# Nanobody design against a Rhodobacterales DUF3768 domain-containing protein

Target sequence: MTVNALSEPVKLTATMSPLQKNRTLNDHFRKTAKGGIVSISWGIHMLGRAEADTIMKKLGGAEGDSSCDAGSEHDSGEITVNSRRIYWEINYYNKAFDDMSLDSTNPDQTTRFMTLLLDSEL

Starting nanobody, numbered sequentially along the chain: EVQLVESGGGLVQAGGSLRLFCAASGFRVHIFMMAWLRQAPGKRREWVALIRSSGTTRYADSVKDRFTISRDNAKNTVSLQMNSLKPEDTAIYFCARYTPSGELLWGQGTQVTVSS

Predicted structure:
Amino acid sequence: MTVNALSEPVKLTATMSPLQKNRTLNDHFRKTAKGGIVSISWGIHMLGRAEADTIMKKLGGAEGDSSCDAGSEHDSGEITVNSRRIYWEINYYNKAFDDMSLDSTNPDQTTRFMTLLLDSEL
Amino acid sequence: EVQLVESGGGLVQAGGSLRLFCAASGFRVHIFMMAWLRQAPGKRREWVALIRSSGTTRYADSVKDRFTISRDNAKNTVSLQMNSLKPEDTAIYFCARYTPSGELLWGQGTQVTVSS
């Protein structure tokens, strides 16, 4: 059981807009790799465990923060790690993983799914 | 069974327009990131346009402002509107679905030939 599911600082309030709620959930997920499923492409996997770990660490840090468009719900971006451009995005699936979530702001109905790809894999 | 079938290709003069269509079966197009790729004879396959499950889009620099990707969730199709076509756009165009592992699934392609 992850600390993020029980007591972490992810707080959703009634006054938040849907955009603010999604941004909060997406930022937490990107920074911690918790609260969703992370899928790393075959090309990133083949770089080796150490490089993949570095990519995930950079994505959760300042490089990932700056890769998000201002005013967005922070659901996608691009970072550069060791001269490689990494595209990332978060999608909102339902718990059955057979359609999009009907309410992405509700973690009980939503599986967040983050995909990382090398730019060359686009 | 999962399938992607491209159509709408053909011969067109430079400056002309074409609209390509991709019919998907076995999955719903709005769930996955979808893309158009192209491959000219003797060249590497390159991406052209993509549309995320959210509906946001991205284009290769060589086609930006000339091409538009869209999808119709009710018909389960993805389309590529191509305007101001140039001879260098001549290629086989493939509709593609990205998998969660980052691999591509694509169809047989549709030929676009732009005469000068």
């Amino acid at each position: 059981m992850t600390v993020n599911a029980l007591s972490e600082p992810v707080k959703l309030t009634a006054t938040m807009s849907p955009l603010q709620k999604n941004r909060t959930l997406n930022d937490h997920f990107r920074k911690t790799a918790k609260g969703g499923i992370v899928s790393i492409s075959w090309g990133i996997h083949m770089l080796g465990r150490a490089e993949a770990d570095t990519i995930m660490k950079k994505l959760g840090g300042a490089e990932g923060d700056s890769s998000c468009d201002a005013g967005s719900e922070h659901d996608s971006g691009e970072i550069t790690v060791n001269s490689r451009r990494i595209y990332w995005e978060i999608n909102y699936y339902n718990k059955a993983f057979d359609d999009m979530s009907l309410d992405s702001t509700n973690p009980d109905q939503t599986t967040r799914f983050m995909t990382l790809l090398l730019d060359s894999e686009l | 069974e999962v399938q992607l079938v491209e159509s709408g290709g053909g011969l067109v003069q430079a400056g002309g327009s074409l609209r390509l269509f991709c019919a998907a079966s076995g999955f719903r197009v709005h769930i996955f990131m979808m893309a158009w790729l192209r491959q000219a004879p003797g060249k590497r396959r390159e991406w052209v346009a993509l549309i995320r499950s959210s509906g946001t889009t991205r284009y290769a620099d060589s086609v930006k402002d000339r091409f538009t990707i869209s999808r119709d969730n009710a018909k389960n199709t993805v389309s590529l509107q191509m305007n101001s076509l140039k001879p260098e756009d001549t290629a086989i165009y493939f509709c593609a679905r990205y998998t969660p592992s980052g691999e591509l699934l694509w169809g047989q392609g549709t030929q676009v030939t732009v005469s000068s």

None of these binders was made or assayed; all structures and outcomes are computed predictions.

## Round 1: R28P and Y98S

The binder bearing R28P in CDR1 and Y98S in CDR3 was predicted to underperform the starting design, which remained the baseline. One replacement traded a positive charge for a rigid ring, and the other shrank an aromatic side chain. Neither design docked convincingly, so no contacts could explain the difference.

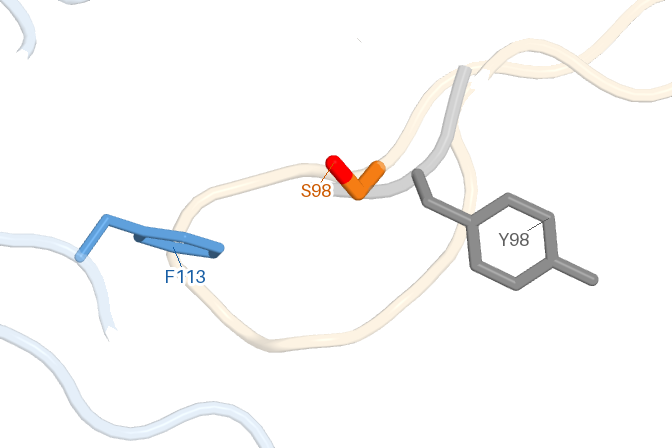
Y98S near target Phe113, with the old binder laid onto the new pose; the old side chain is gray, the new one orange and target residues blue. In every panel, a dashed line is a polar contact in that particular model; the discussion ignores those that don't recur across predictions.

## Round 2: L50F and S101L

With L50F in CDR2 and S101L in CDR3, predicted affinity rose, and the pair entered the baseline. A credible complex appeared, in which binder Phe50 rested against target Tyr87 and binder Leu101 against target Phe113. Larger nonpolar side chains plausibly suited these aromatic partners, though neither replacement could take the credit alone.

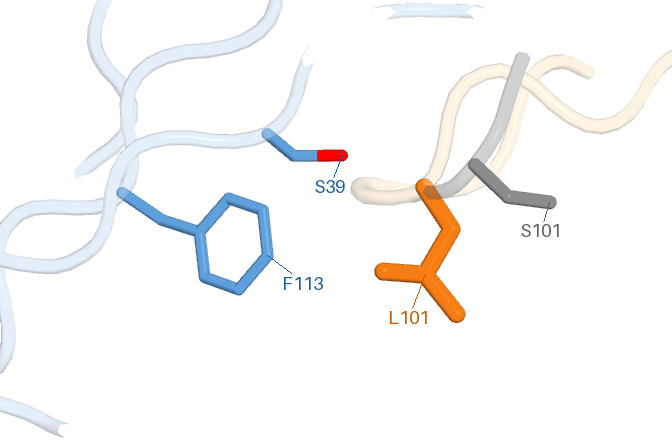
S101L beside target Ser39 and Phe113.

## Round 3: L101N

The L101N variant was thought to leave the binder far less able to bind, and was discarded. Binder Leu101 had leaned on target Phe113, but with asparagine the model no longer placed the binder reliably. The two side chains are similar in size, suggesting that a polar amide was a poor partner for the ring at this stage.

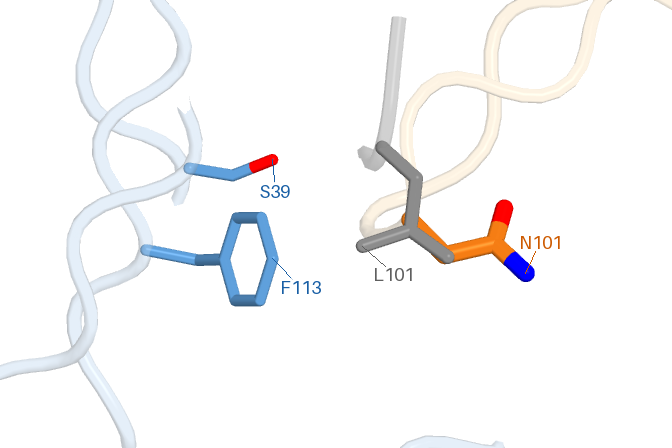
L101N beside target Ser39 and Phe113.

## Round 4: I31K and Y98N

The binder bearing I31K in CDR1 and Y98N in CDR3 fell far below the baseline in predicted binding. Binder Ile31 had lain against target Asp99 and Met100, with a backbone hydrogen bond to target Tyr93, while binder Tyr98 had touched target Leu122. The variant had no dependable docking. Lysine might seem a match for the nearby aspartate, but both replacements made packing residues more polar, and either could have been responsible.

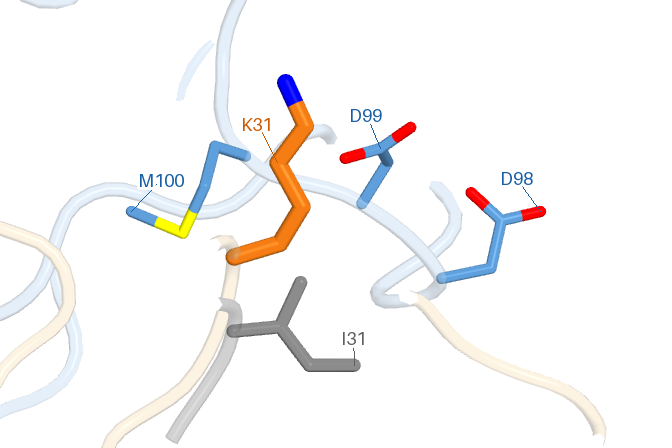
I31K beside target Asp98, Asp99 and Met100.

## Round 5: Y98H

When the binder carried Y98H, its predicted affinity rose sharply, and this became the baseline. Binder His98 kept tyrosine's contact with target Leu122, and binder Phe50 now reached that leucine too. Meanwhile, binder Arg52 stopped resting on target Ser76, and binder Leu101 drew back from target Phe113. The smaller ring may have let the binder settle more closely around Leu122.

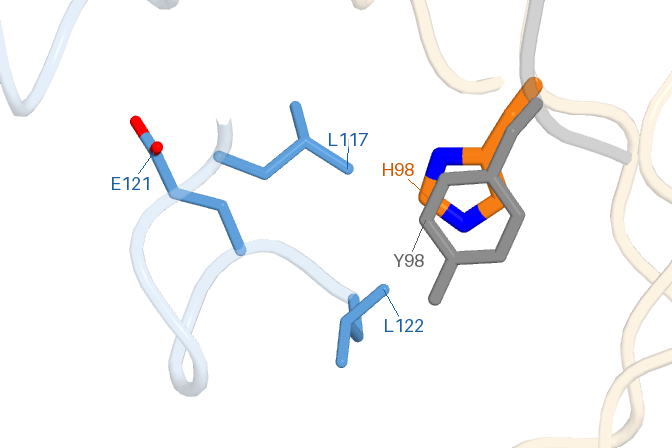
Y98H beside target Leu117, Glu121 and Leu122.

## Round 6: H98Q and L101G

The variant with H98Q and L101G, both in CDR3, was thought to bind far less well and was dropped. Binder His98 had pressed against target Leu122, whereas binder Leu101 only grazed target Ser39 and Phe113. Afterward the complex was uncertain. Losing the flat histidine ring was a plausible cause, although glycine could also have loosened the loop.

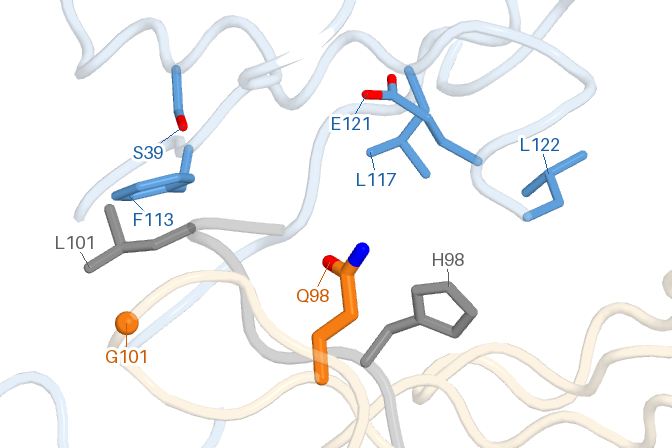
H98Q and L101G laid onto the earlier design's pose, near target Phe113, Leu117 and Leu122.

## Round 7: P100D

The binder bearing P100D in CDR3 was predicted to underperform the baseline by a wide margin. Binder Pro100 had nestled against target Tyr93 and Phe113, with its backbone hydrogen-bonded to target Thr115. With aspartate, no convincing complex formed. Burying a charge among aromatic rings is costly, and the loop probably also missed proline's stiffness.

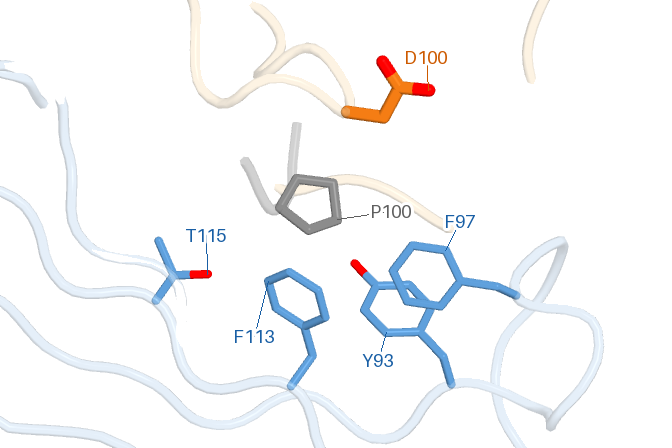
P100D laid onto the earlier design's pose, near target Tyr93, Phe97, Phe113 and Thr115.

## Round 8: P100L

With P100L, predicted affinity fell, and the baseline kept its proline. Binder Leu100 preserved the contacts with target Tyr93 and Phe113 and reached target Phe97, but its backbone hydrogen bond went to target Ser39 instead of Thr115. The site apparently accepted a nonpolar side chain more readily than a charged one, yet the extra packing did not seem to repay the altered backbone arrangement.

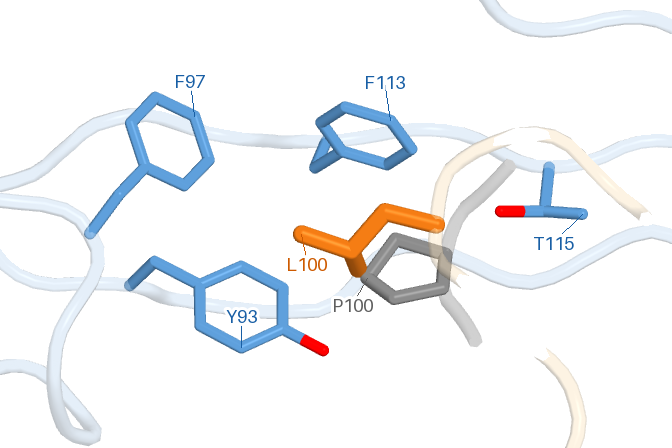
P100L beside target Tyr93, Phe97, Phe113 and Thr115.

## Round 9: M33E

The M33E variant, altered in CDR1, was thought to leave the binder much less able to bind, and was set aside. Binder Met33 had lain against target Tyr87; with glutamate, the docking became unreliable. A negative charge close to target Glu89 may have been repelled, or too costly to shield from water.

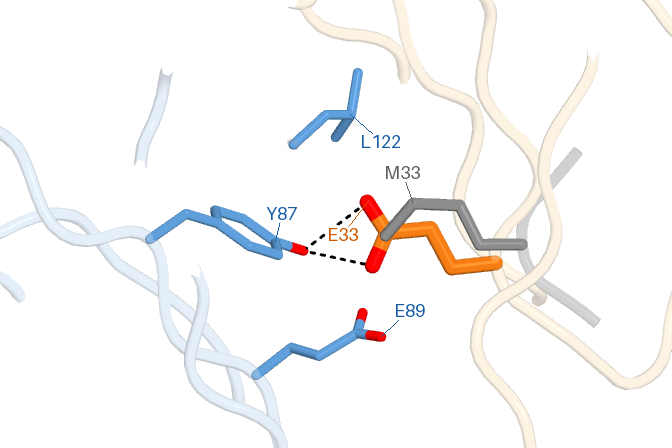
M33E beside target Tyr87, Glu89 and Leu122.

## Round 10: V29F and S54N

The binder bearing V29F in CDR1 and S54N in CDR2 outperformed the baseline in the prediction, and both were carried forward. Binder position 29 made no consistent target contact before or after. Binder Asn54 hydrogen-bonded to target Asp75, where the shorter serine had lacked a stable partner, and the binder's framework residue Trp47 gained a hydrogen bond to target Asp119.

Some interactions disappeared: binder Ile31's backbone bond to target Tyr93, binder Met33's contact with target Tyr87, and binder Arg52's bond to the backbone of target Asp75. The new bonds to aspartates may have outweighed these losses, but an indirect contribution from Phe29 could not be excluded.

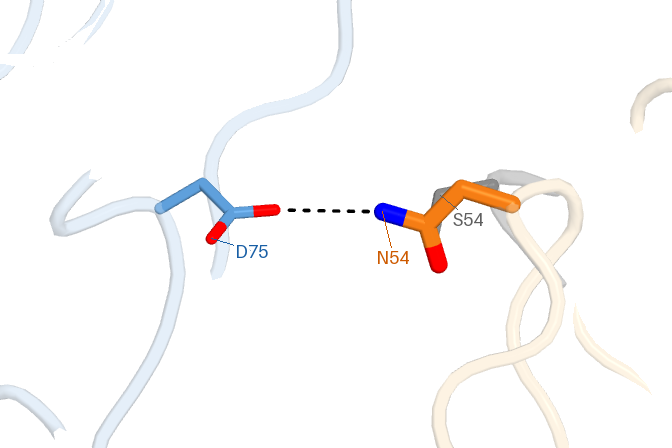
S54N beside target Asp75.

## Round 11: R58K and P100V

With R58K in CDR2 and P100V in CDR3, predicted affinity dropped steeply, so neither was kept. Like the arginine before it, binder Lys58 touched target Tyr87. It also formed a salt bridge with target Glu78, but sat near the like charge of target Arg85. Binder Val100 still met target Tyr93 and Phe113 but lost the backbone bond to Thr115, while binder Arg52 gained packing against target Glu89. Repulsion, the missing bond or both may have offset the gains.

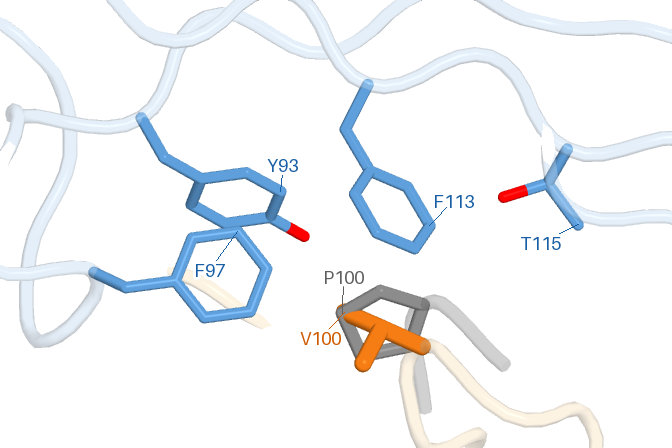
P100V beside target Tyr93, Phe97, Phe113 and Thr115.

## Round 12: F50L and R58Y

The variant with F50L and R58Y, both in CDR2, was thought to bind far less well than the baseline. Binder Phe50 had spanned target Tyr87 and Leu122, whereas Leu50 reached only Leu122. Binder Tyr58 retained arginine's contact with Tyr87 and added a hydrogen bond to target Ser76. That bond evidently could not make up for the smaller side chain at 50, the lost charge at 58, or their combination.

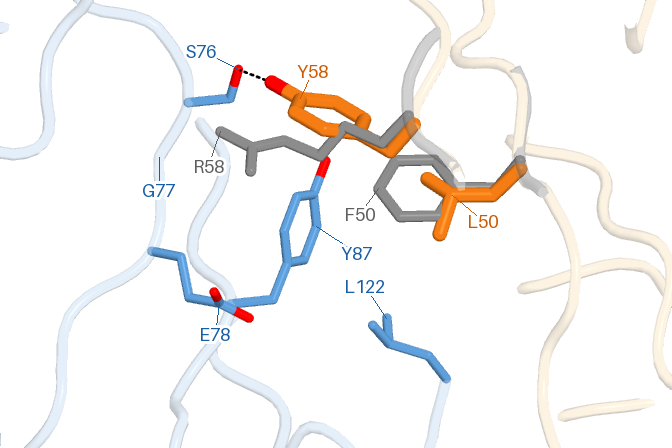
R58Y and F50L beside target Ser76, Glu78, Tyr87 and Leu122.

## Round 13: R52G and L101I

The binder bearing R52G in CDR2 and L101I in CDR3 was predicted to do far worse than the baseline. Binder Arg52 had formed salt bridges with target Asp75 and Glu89, and hydrogen bonds to target Asn91 and the backbone of target Ile90. Binder Leu101 had merely brushed target Ser39 and Phe113. The variant could not be docked with confidence. Removing arginine's network seemed the likelier cause, though it was not tested alone.

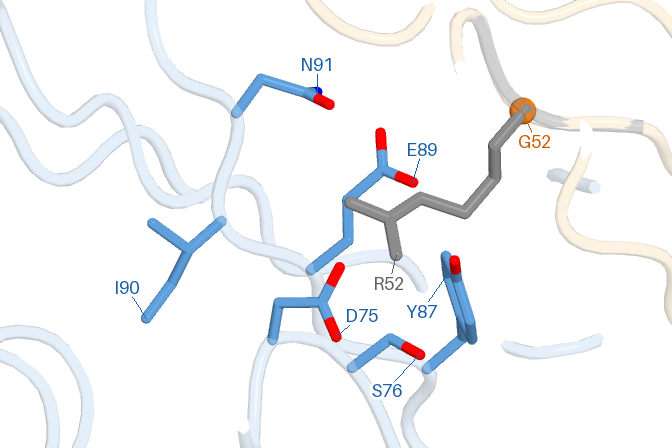
R52G laid onto the earlier design's pose, near target Asp75, Glu89, Ile90 and Asn91.

## Round 14: R58H

When the binder carried R58H, its predicted affinity fell markedly, and the baseline stood. Binder Arg58 had lain against target Tyr87, while histidine only skimmed that ring and target Ser76. Being shorter and mostly uncharged, histidine probably supplied neither arginine's reach nor its attraction to this acidic surface.

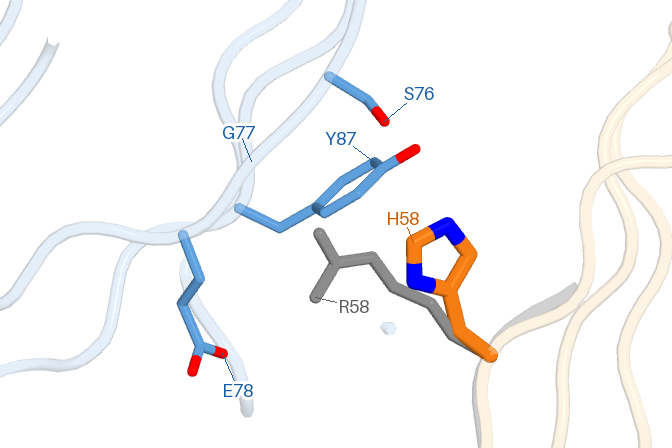
R58H beside target Ser76, Gly77, Glu78 and Tyr87.

## Round 15: H30N

The H30N variant, altered in CDR1, was thought to leave the binder less able to bind, and was not kept. Binder His30 had hydrogen-bonded to target Asp99, which asparagine only just reached. Both side chains can donate hydrogen bonds, so the difference probably lay in length and geometry.

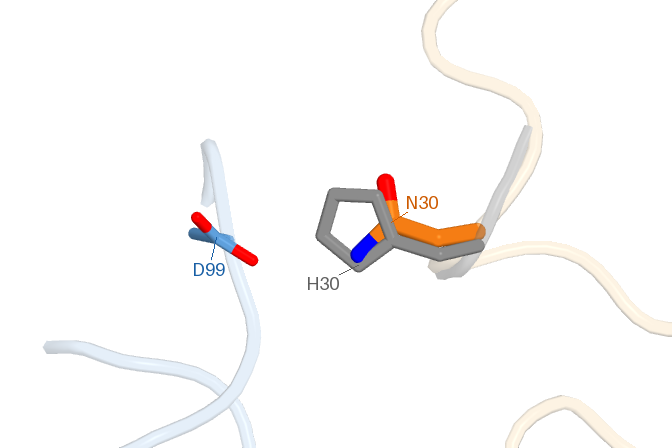
H30N beside target Asp99.

## Round 16: R58K and L101G

The binder bearing R58K and L101G was predicted to underperform the baseline. Binder Lys58 again paired with target Glu78 near target Arg85, this time giving up arginine's contact with target Tyr87. Binder Gly101, like leucine, made only glancing contact with target Ser39 and Phe113, and also brushed Thr115 and Leu117. Either replacement could have caused the decline. Because the complex survived with Gly101, His98 looked the more important loss in round 6, although that baseline differed.

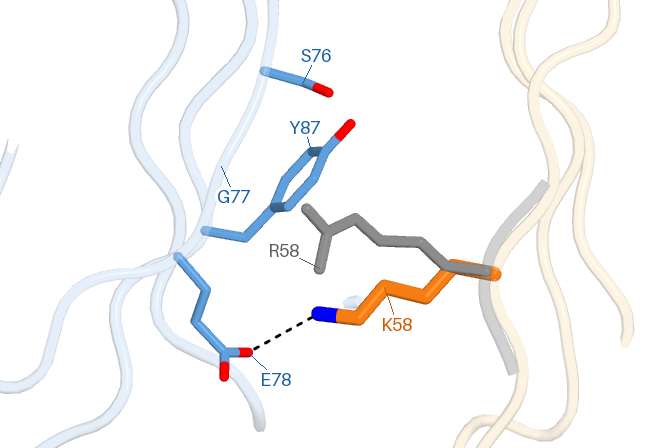
R58K beside target Ser76, Gly77, Glu78 and Tyr87.

## Round 17: R52Y and P100E

With R52Y and P100E, predicted affinity fell far below the baseline, and no trustworthy complex remained. Tyrosine could not reproduce binder Arg52's salt bridges to target Asp75 and Glu89. Glutamate put a charge where binder Pro100 had met target Tyr93 and Phe113, echoing P100D. Either change might have been enough.

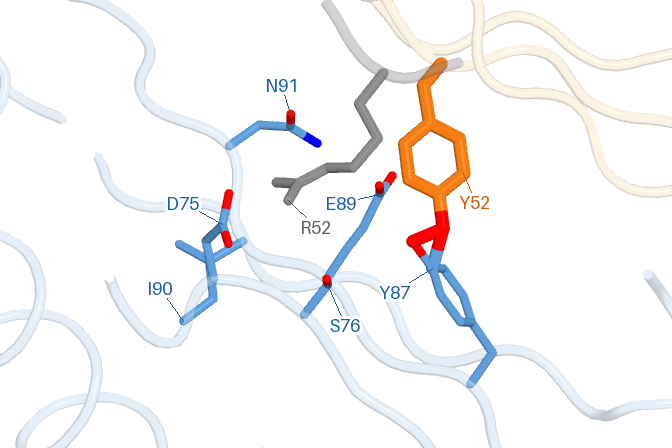
R52Y laid onto the earlier design's pose, near target Asp75, Glu89, Ile90 and Asn91.

## The final design

The best design came from round 10 and carried V29F, L50F, S54N, Y98H and S101L. It was predicted to bind far better than the start, with a confidently modelled interface.

Final sequence: EVQLVESGGGLVQAGGSLRLFCAASGFRFHIFMMAWLRQAPGKRREWVAFIRSNGTTRYADSVKDRFTISRDNAKNTVSLQMNSLKPEDTAIYFCARHTPLGELLWGQGTQVTVSS

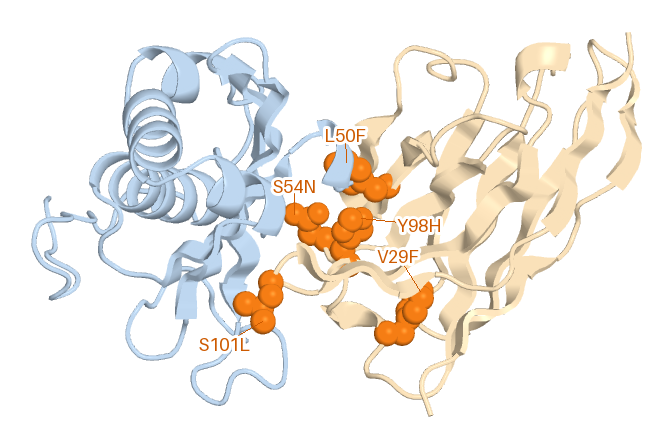
The whole final complex, with the target pale blue, the binder pale orange and side chains that differ from the start as orange spheres.

## What this target wants from a binder

The predictions favored positive charges and hydrogen-bond donors facing the target's acidic residues. Binder Arg52 bridged target Asp75 and Glu89, with binder Asn54 also engaging Asp75. Binder Arg28 and His30 met target Asp99, and binder Trp47 bonded to target Asp119.

They also favored well-fitted packing: rings at binder Trp47, Phe50 and His98 around target Leu122, binder Phe50 and Arg58 against target Tyr87, and binder Ile31 against target Asp99 and Met100. At position 98, compact histidine was clearly preferred to tyrosine. At 100, proline did best, combining contact with target Tyr93 and Phe113 with a backbone bond to Thr115.

The predictions disfavored acidic side chains at binder positions 33 and 100, asparagine at 30 or 101, and every variant lacking Arg52 or Arg58, although most of those carried a second replacement. An added salt bridge or hydrogen bond did not guarantee better predicted binding when existing packing or backbone bonds were given up.